# Engineering a nanobody against an archaeal DUF309 domain-containing protein

Target sequence: MAPLGMSDDELWRAALRHHNACDYHEAHELFEDLWLELGNRADKDIVQALAQADALAVHLETGNLRAAQRLMRQLPQLAAALPDAWRGAELRPLREWVGTVGATIPPQGDVPPAERRPPPSIGERSG

Starting nanobody, numbered sequentially along the chain: QVQLQESGGGLVQAGGSLRLSCTVSGRTSGNYTLGWFRQAAGKGREFVAAMRVGSGRTYHTDSVKGRFTISKDSAKNTMYLQMNSLKPEDTAVYYCAHEDPYSFIFDVEGVDNWGQGTQVTVSS

A model of the two together, with the target as the first chain:
């Protein structure tokens, strides 16, 4: 159920605001709320990729590398399928970030040490 | 290390109510998800309801919205599923599930630990 009766567009904008403010746990939860409200599978897959990318950011910040590793079972495929832009936002930088950081996190076994950047901001589509 | 024990299942007539309980023991983090999945005979496990323990946000699959309510009593380390207006289609084994924080909560693949299951049977 969407929180506070928010529309899809309101959820989308709120999730982006939190993501861009580096509030990844709240952005993650808002993307999940949006996922529940969308009826289209392709749109749901996009939003799932965004939710899981923010979950990855949280796990990297908190050092929960096992949880980060579990995300690698799905997130790389979902992120690779992200369009360059969706609902007015540029998604290519996030797709590239997931690819780069994800390559340092094997799906099983020990996670090797690496310096891992936080995700990029999700900016407006340049015209 | 996390153990889950379900109780409260049984036989009930259509339109009736049951409350399932899931007692959580063992070591838990401060942020995790508890949920309920169910499995009807011959089918896969499907998501029913979940709660993010840290934020208190809850989620319900469409077929149970308005009829089922998930809640938690932190003092007893127990999660509940209140099931009202039960239908024969709700007949299934109900499983309590625990998963690490920030997993995608609607996916069986995200579950770390399962309970043993409790049978709910709704007769006509």
């Amino acid at each position: 159920m969407a929180p506070l009766g928010m529309s899809d567009d309101e959820l989308w904008r709120a999730a982006l605001r939190h993501h861009n403010a580096c509030d990844y746990h709240e952005a993650h939860e808002l993307f999940e709320d949006l996922w529940l409200e969308l009826g289209n599978r392709a749109d749901k897959d996009i939003v799932q990729a965004l939710a899981q990318a923010d979950a990855l950011a949280v796990h990297l910040e908190t050092g929960n590398l096992r949880a980060a590793q579990r995300l690698m079972r799905q997130l790389p495929q979902l992120a690779a399928a992200l369009p360059d832009a969706w609902r007015g936002a540029e998604l290519r930088p996030l797709r590239e970030w997931v690819g780069t950081v994800g390559a340092t996190i094997p799906p099983q076994g020990d996670v090797p040490p690496a310096e891992r950047r936080p995700p990029p901001s999700i900016g407006e589509r340049s015209g | 290390q996390v153990q889950l024990q379900e109780s409260g299942g049984g036989l009930v007539q259509a339109g009736g109510s049951l409350r399932l309980s899931c007692t959580v023991s063992g070591r838990t983090s401060g942020n995790y998800t508890l949920g309920w999945f169910r499995q009807a005979a011959g089918k896969g496990r499907e998501f029913v309801a979940a709660m993010r323990v840290g934020s208190g946000r809850t989620y319900h699959t469409d077929s149970v919205k308005g009829r089922f309510t998930i809640s938690k009593d932190s003092a007893k380390n127990t999660m509940y599923l209140q099931m009202n207006s039960l239908k024969p289609e709700d007949t299934a084994v109900y499983y309590c599930a625990h998963e690490d924080p920030y997993s995608f909560i609607f996916d069986v693949e995200g579950v770390d630990n399962w309970g043993q299951g409790t049978q709910v049977t709704v007769s006509s």

Every structure and binding outcome described here was predicted by computation, not measured.

## Charged and polar contacts in CDR2 and CDR3

The first mutant changed four CDR3 residues: Asp100 to Glu, Asp107 to Tyr, Gly110 to Arg and Asp112 to Tyr. The combination was predicted to be severely damaging. It replaced the aspartates that had hydrogen-bonded to target Gln74 (Asp107) and paired with target Arg70 (Asp112). The mutant could not be placed reliably on the target, so the cause remained uncertain. The starting design stayed as the baseline, on which mutants were built until one surpassed it.

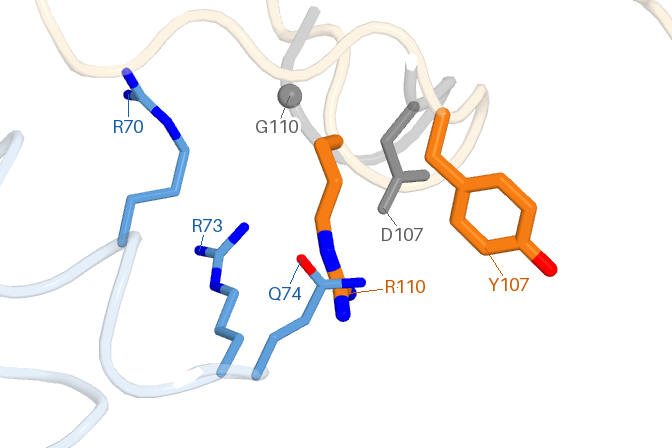
Asp107 to Tyr and Gly110 to Arg, laid onto the earlier pose near target Arg70, Arg73 and Gln74, with old side chains gray, new ones orange and target residues blue. Each close-up shows one of several predicted models, with close polar atoms joined by dashes; only those that persist from model to model count as bonds in the text.

Tyr59 to Arg in CDR2 was paired with Asp112 to Leu in CDR3, and the modelled interface improved greatly. Tyr59 had rested against target Leu36, whereas the positively charged arginine formed salt bridges with the target's acidic Glu29, Glu32 and Asp33 and bonded to the Glu29 backbone. Leu112 traded a salt bridge for packing against target Arg70, whose side chain has a long nonpolar stem. Either exchange could have contributed, and both entered the baseline.

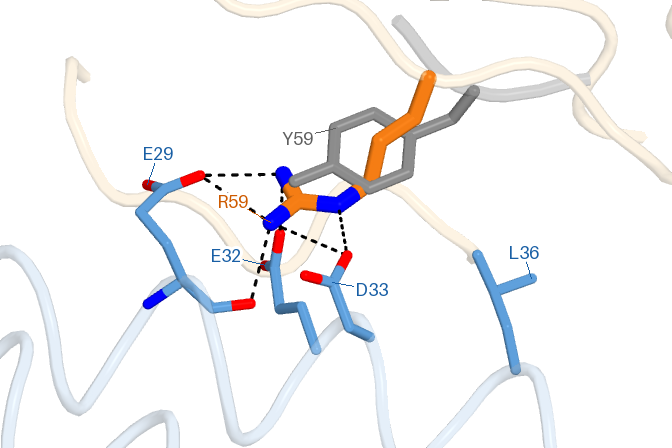
Tyr59 to Arg beside target Glu29, Glu32, Asp33 and Leu36.

Gly30 to Ser in CDR1 and Phe106 to His in CDR3 accompanied two reversions, Arg59 to Tyr and Leu112 to Asp. The modelled interface deteriorated sharply. Tyr59 hydrogen-bonded to target Glu29 but could not supply salt bridges, and Asp112 only grazed target Arg70. His106 kept the phenylalanine's contacts with target Trp35 and Leu36 while losing Glu32. Position 30 had no consistent partner in either form.

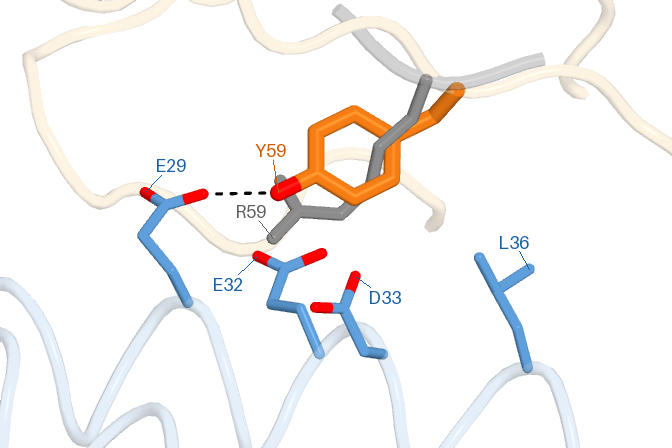
Arg59 to Tyr with target Glu29, Glu32, Asp33 and Leu36.

Arg57 to Lys in CDR2, together with Asp107 to Thr, was predicted to be tolerated, with no clear gain or loss. Lysine preserved the positive charge and the salt bridge to target Asp33, although the contacts with target Glu29 disappeared. New contacts elsewhere, including a hydrogen bond from binder Arg52 to target His28, may have compensated. Position 107 stayed at the fringe of the interface, and neither mutation was kept.

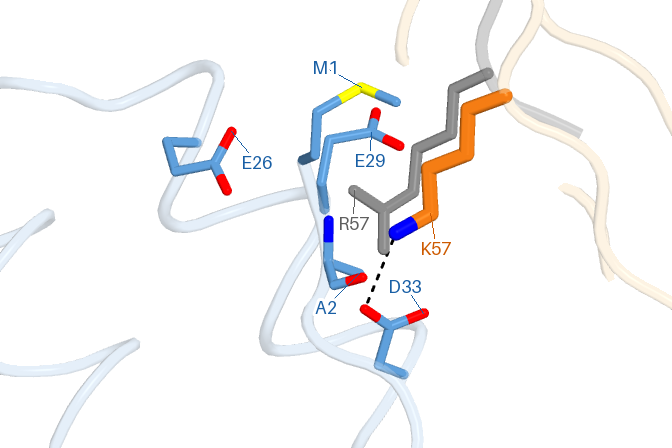
Arg57 to Lys near target Glu26, Glu29 and Asp33.

When Arg59 to Tyr was combined with Ile105 to Gly in CDR3, the modelled interface deteriorated markedly. Tyrosine offered a hydrogen bond to target Asp33 and packing against target Leu36 in place of the salt bridges, and binder Arg57 stopped packing against target Glu29. Position 105 made only glancing contact before and after, but a flexible glycine may have loosened the loop.

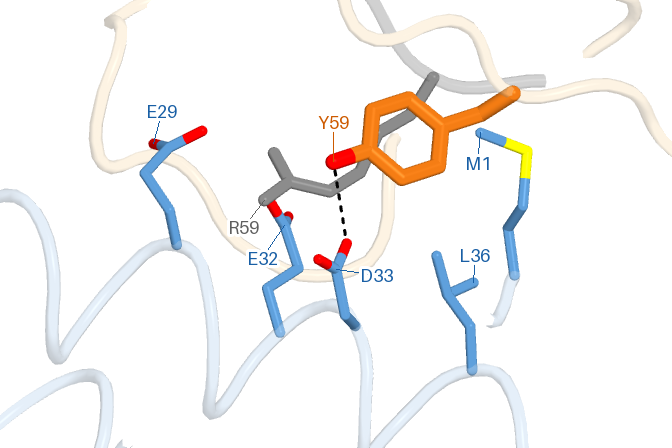
Arg59 to Tyr among target Glu29, Glu32, Asp33 and Leu36.

## The CDR3 aromatic residues and their surroundings

The next mutant carried Arg59 to Leu, Asp100 to Thr, Tyr102 to Trp and Phe104 to Arg, a set predicted to be highly damaging. In the baseline, Tyr102 lay against target His25, His28, Ala55, Val58 and His59, while Phe104 sat among target Glu32, Trp35, Gln48, Ala51 and Gln52. The mutations enlarged one ring, replaced the other with a charged group and removed salt-bridging side chains at 59 and 100. No dependable pose emerged to distinguish these effects.

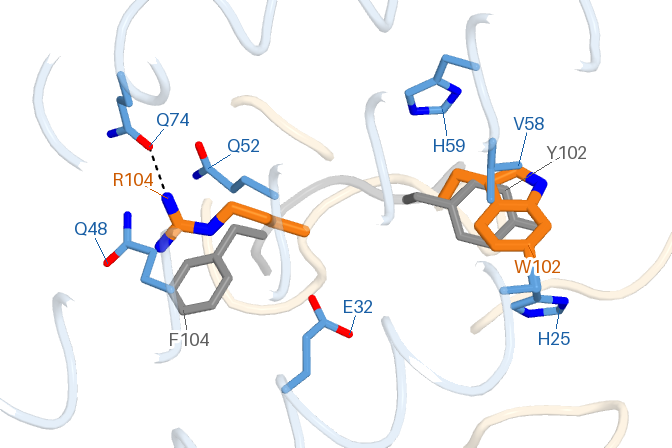
Tyr102 to Trp and Phe104 to Arg, with target His25, Glu32, Gln48, Gln52, Val58 and His59.

Arg59 to Tyr was then tried with Phe104 to Tyr. The pair was predicted to be very damaging, and again the binder's placement was uncertain. Besides removing the charge facing the target's acidic patch, it added a hydroxyl to a closely surrounded ring, where there may have been no room for one.

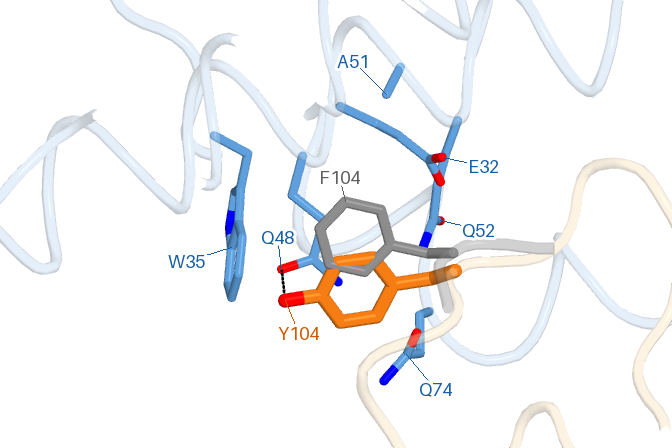
Phe104 to Tyr among target Glu32, Trp35, Gln48, Ala51 and Gln52.

With Arg52 to Lys in CDR2 and Phe106 to Pro, the modelled interface deteriorated substantially. Lysine retained the salt bridges to target Glu29 and Glu32. Phe106 had spanned target Glu32, Trp35 and Leu36, whereas proline reached only Trp35. Lost aromatic surface and a constrained backbone offered a plausible explanation, although an effect of the lysine could not be excluded.

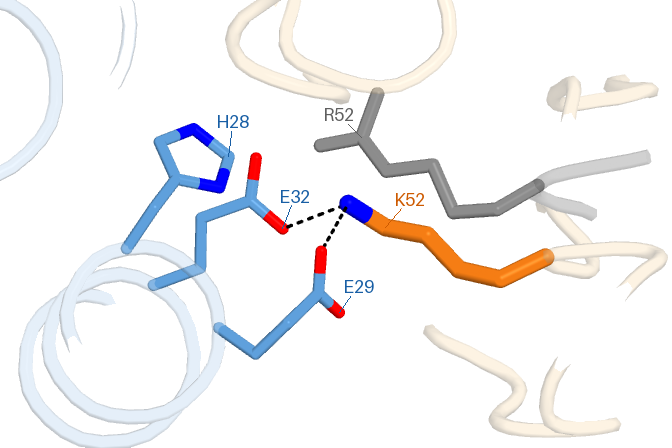
Arg52 to Lys beside target His28, Glu29 and Glu32.

Arg52 to Leu, Tyr102 to Thr, Ser103 to Asp and Phe106 to Leu were together predicted to be severely damaging. Leu52 gave up the arginine's salt bridges, Thr102 no longer packed against target His28 or Ala55, and Leu106 lost target Glu32. Asp103 gained hydrogen bonds to target His28 and His59 and a salt bridge to target Arg70, but these apparently could not repay the losses.

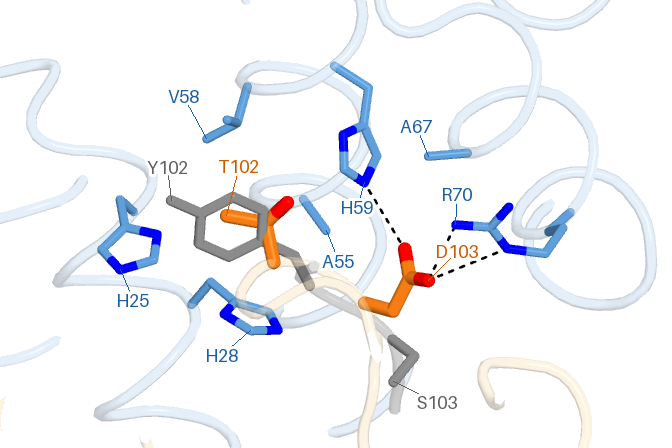
Tyr102 to Thr and Ser103 to Asp near target His25, His28, Ala55, Val58, His59 and Arg70.

After Tyr102 to Phe and Phe104 to Ser, the modelled interface deteriorated, though less steeply. Phe102 lost the hydrogen bond to target His25 but preserved all the ring's packing. The small, polar Ser104 merely brushed target Glu32, Gln48 and Gln52. This contrast suggested that vacating the Phe104 site was the costlier change.

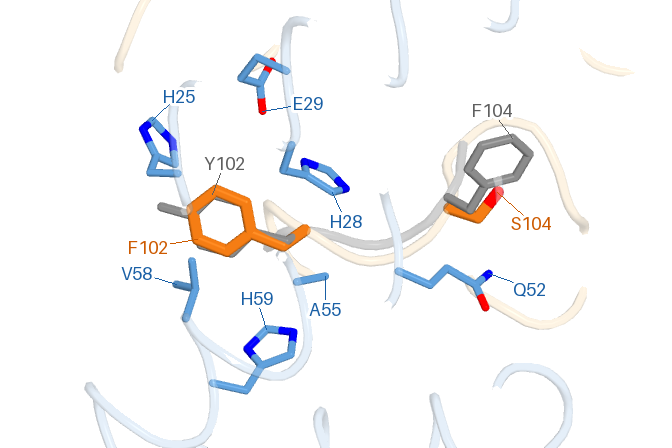
Tyr102 to Phe and Phe104 to Ser, with target His25, His28, Gln52, Ala55, Val58 and His59.

Another mutant combined Pro101 to Asn, Phe104 to Tyr, Phe106 to Asn and Asp107 to Tyr. Its modelled interface deteriorated greatly. Tyr104 retained packing only against target Glu32, while Tyr107 took up contacts with target Trp35 and Gln48. Asn106 and Tyr107 both hydrogen-bonded to Glu32, but binder Arg52 and Arg59 lost their salt bridges to it, which appeared to be a poor exchange. Position 101 remained peripheral.

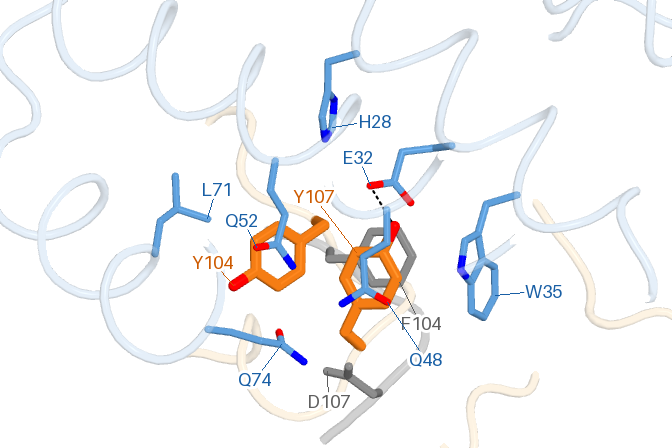
Phe104 to Tyr and Asp107 to Tyr near target Glu32, Trp35, Gln48 and Gln52.

Asp100 to Glu with Pro101 to Gly was predicted to be strongly damaging. Asp100 had packed against target Ala67 and formed a salt bridge with target Arg70, and here glutamate kept neither contact. Pro101 had hardly met the target, so its replacement may have acted by making the loop too flexible to hold the neighbouring acid in place.

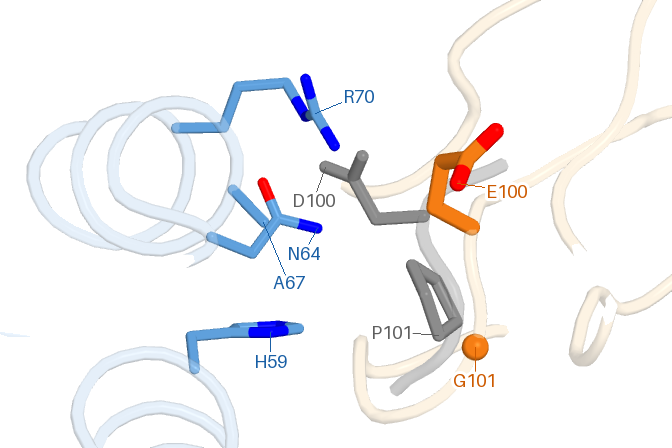
Asp100 to Glu and Pro101 to Gly beside target His59, Asn64, Ala67 and Arg70.

Phe104 to Ile and Ile105 to Tyr came next, and the modelled interface deteriorated sharply. Ile104 still met target Glu32 and Gln48 but lost Trp35, Ala51 and Gln52, while Tyr105 found no lasting partner. A branched hydrophobic side chain seemed unable to stand in for the flat ring, even with an aromatic residue next door.

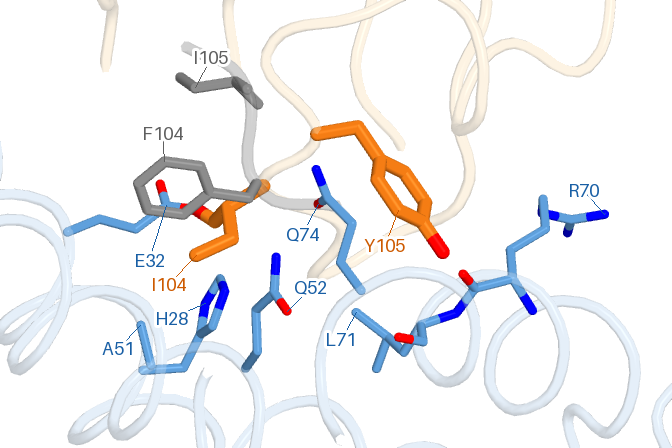
Phe104 to Ile and Ile105 to Tyr, with target His28, Glu32, Ala51, Gln52 and Leu71.

## The flanks of CDR3 and the acidic patch opposite CDR2

Glu99 to Met, Asp100 to Glu, Asp107 to Ile and Gly110 to Ser, all in CDR3, were jointly predicted to be advantageous and became part of the baseline. With Pro101 present, Glu100 held the contacts with target Ala67 and Arg70 and added a hydrogen bond to target Asn64, suggesting that its effect depended on the surrounding loop. However, positions 99 and 110 made no persistent contact, Ile107 touched only lightly, and binder Tyr102 lost its hydrogen bond to target His25 and its packing against target Ala55. The contacts thus explained the gain only in part.

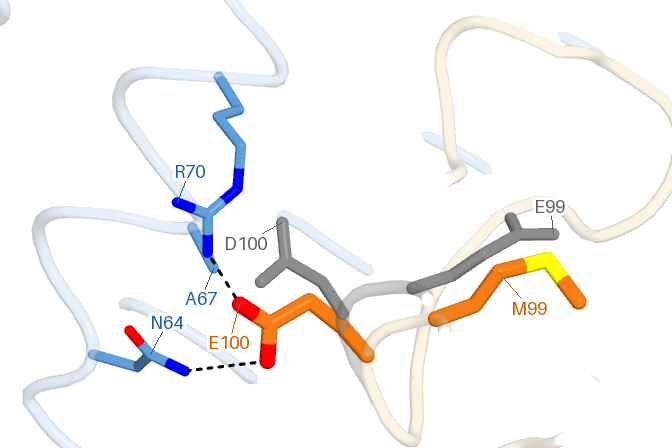
Asp100 to Glu and Glu99 to Met, with target Asn64, Ala67 and Arg70.

Arg59 to Tyr and Phe104 to Tyr were repeated on this baseline and were predicted to be highly damaging. The binder shifted on the target. Tyr104 hydrogen-bonded to target His28 and Glu32 but left Trp35, Gln48 and Ala51, and Tyr59 scarcely reached Glu32. Binder Phe106 also lost target Trp35. Satisfying the new hydroxyl at 104 may have drawn the loop out of its packed arrangement.

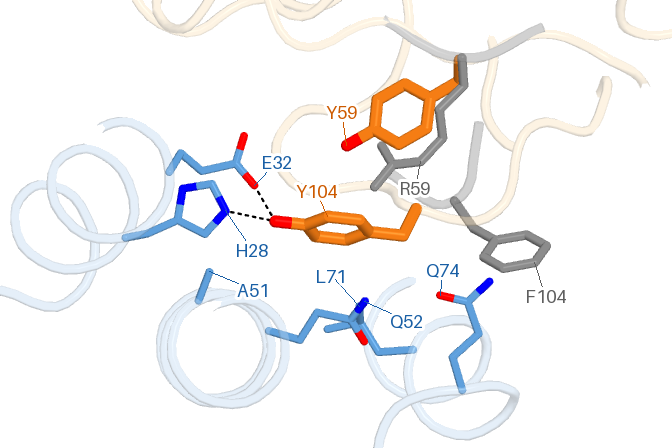
Phe104 to Tyr and Arg59 to Tyr near target His28, Glu32, Gln52 and Leu71, with the old binder laid onto the new pose.

With Arg59 to Gly and Pro101 to Ala, the modelled interface improved, and both mutations were carried forward. Glycine surrendered the salt bridges at 59, but binder Arg52 took over the one to target Asp33 and exchanged its own bridge to target Glu29 for packing and a bond to that residue's backbone. Ala101 gained a backbone hydrogen bond to target His59. Arg59 was therefore dispensable in this setting, perhaps because glycine, unlike bulky tyrosine, left room for Arg52 to rearrange.

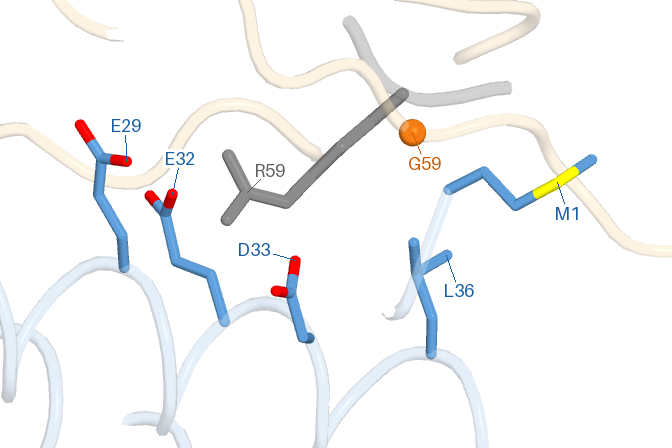
Arg59 to Gly opposite target Glu29, Glu32, Asp33 and Leu36.

Ser55 to Tyr in CDR2 was joined by Glu100 to Pro, Ala101 to Gly and Ser103 to Gly. The modelled interface deteriorated severely. The hydrogen bonds from Ser55 to target Glu29 and from Ala101 to target His59 vanished, as did the salt bridge from Glu100 to target Arg70. Although unchanged, binder Phe104 lost its packing against target Glu32, Trp35 and Gln48, suggesting that the proline and glycines had reshaped its loop.

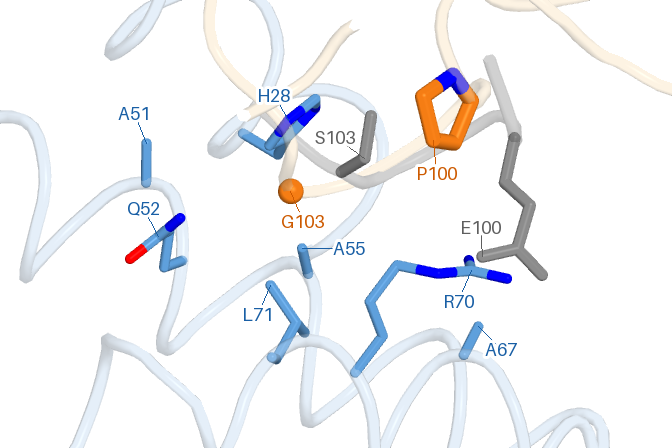
Ser103 to Gly and Glu100 to Pro near target His28, Gln52, Ala67 and Arg70.

Arg52 to Phe combined with Tyr102 to Ile was predicted to be very damaging. Ile102 retained the tyrosine's contacts, whereas the uncharged Phe52 lost the salt bridges to target Glu32 and Asp33. Nearby, binder Ser55 and Arg57 lost bonds to target Glu29 and Glu26, respectively. Disruption of this CDR2 network was the likelier cause.

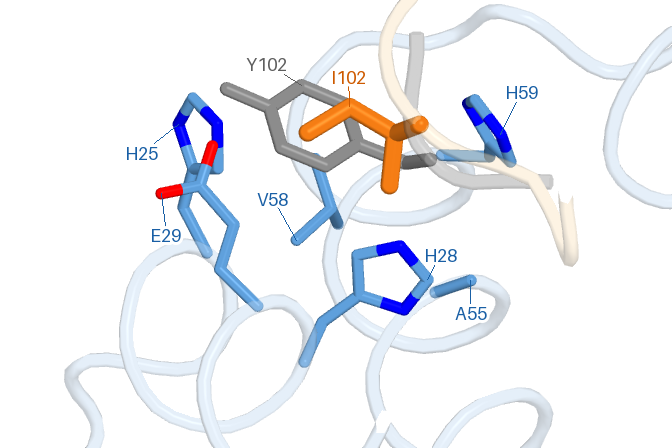
Tyr102 to Ile among target His25, His28, Ala55, Val58 and His59.

## The complete interface

The best design, predicted to be far better than the start, carried Tyr59 to Gly, Glu99 to Met, Asp100 to Glu, Pro101 to Ala, Asp107 to Ile, Gly110 to Ser and Asp112 to Leu. Its interface was modelled with confidence.

Final sequence: QVQLQESGGGLVQAGGSLRLSCTVSGRTSGNYTLGWFRQAAGKGREFVAAMRVGSGRTGHTDSVKGRFTISKDSAKNTMYLQMNSLKPEDTAVYYCAHMEAYSFIFIVESVLNWGQGTQVTVSS

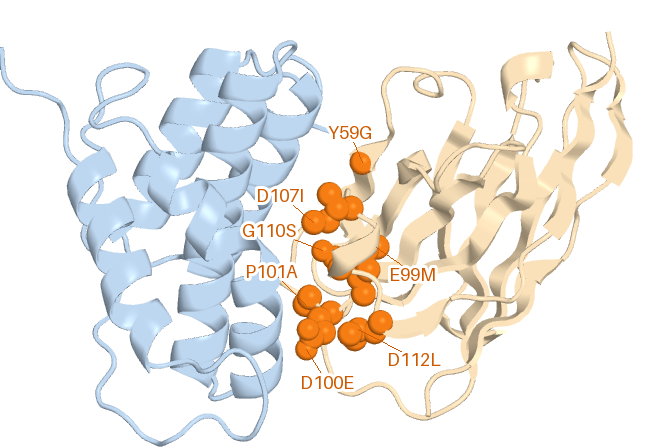
The whole final complex, with the target pale blue, the binder pale orange and side chains that differ from the start as orange spheres.

Because mutations always came in groups, preferences at single positions remained inferences. The predictions favored positive charge in CDR2, with Arg52 and Arg57 between them engaging target Glu26, Glu29, Glu32 and Asp33, supported by a hydrogen bond from Ser55. Lysine was tolerated at 57, and position 59 accepted arginine or, alongside Ala101, glycine.

In CDR3, they favored aromatic packing: Tyr102 against target His25, His28, Val58 and His59, Phe104 among target Trp35, Gln48, Ala51 and Gln52, and Phe106 over target Trp35 and Leu36. Around these rings, they favored an acid at 100 and leucine at 112 against target Arg70, alanine at 101 bonding through its backbone to target His59, and isoleucines at 105 and 107 against target Glu32 and Gln74, respectively.

The predictions disfavored mutants that removed the charge at 52, restored tyrosine at 59, introduced glycine at 101, 103 or 105, or replaced Phe104 or Phe106, even when the replacement brought new hydrogen bonds.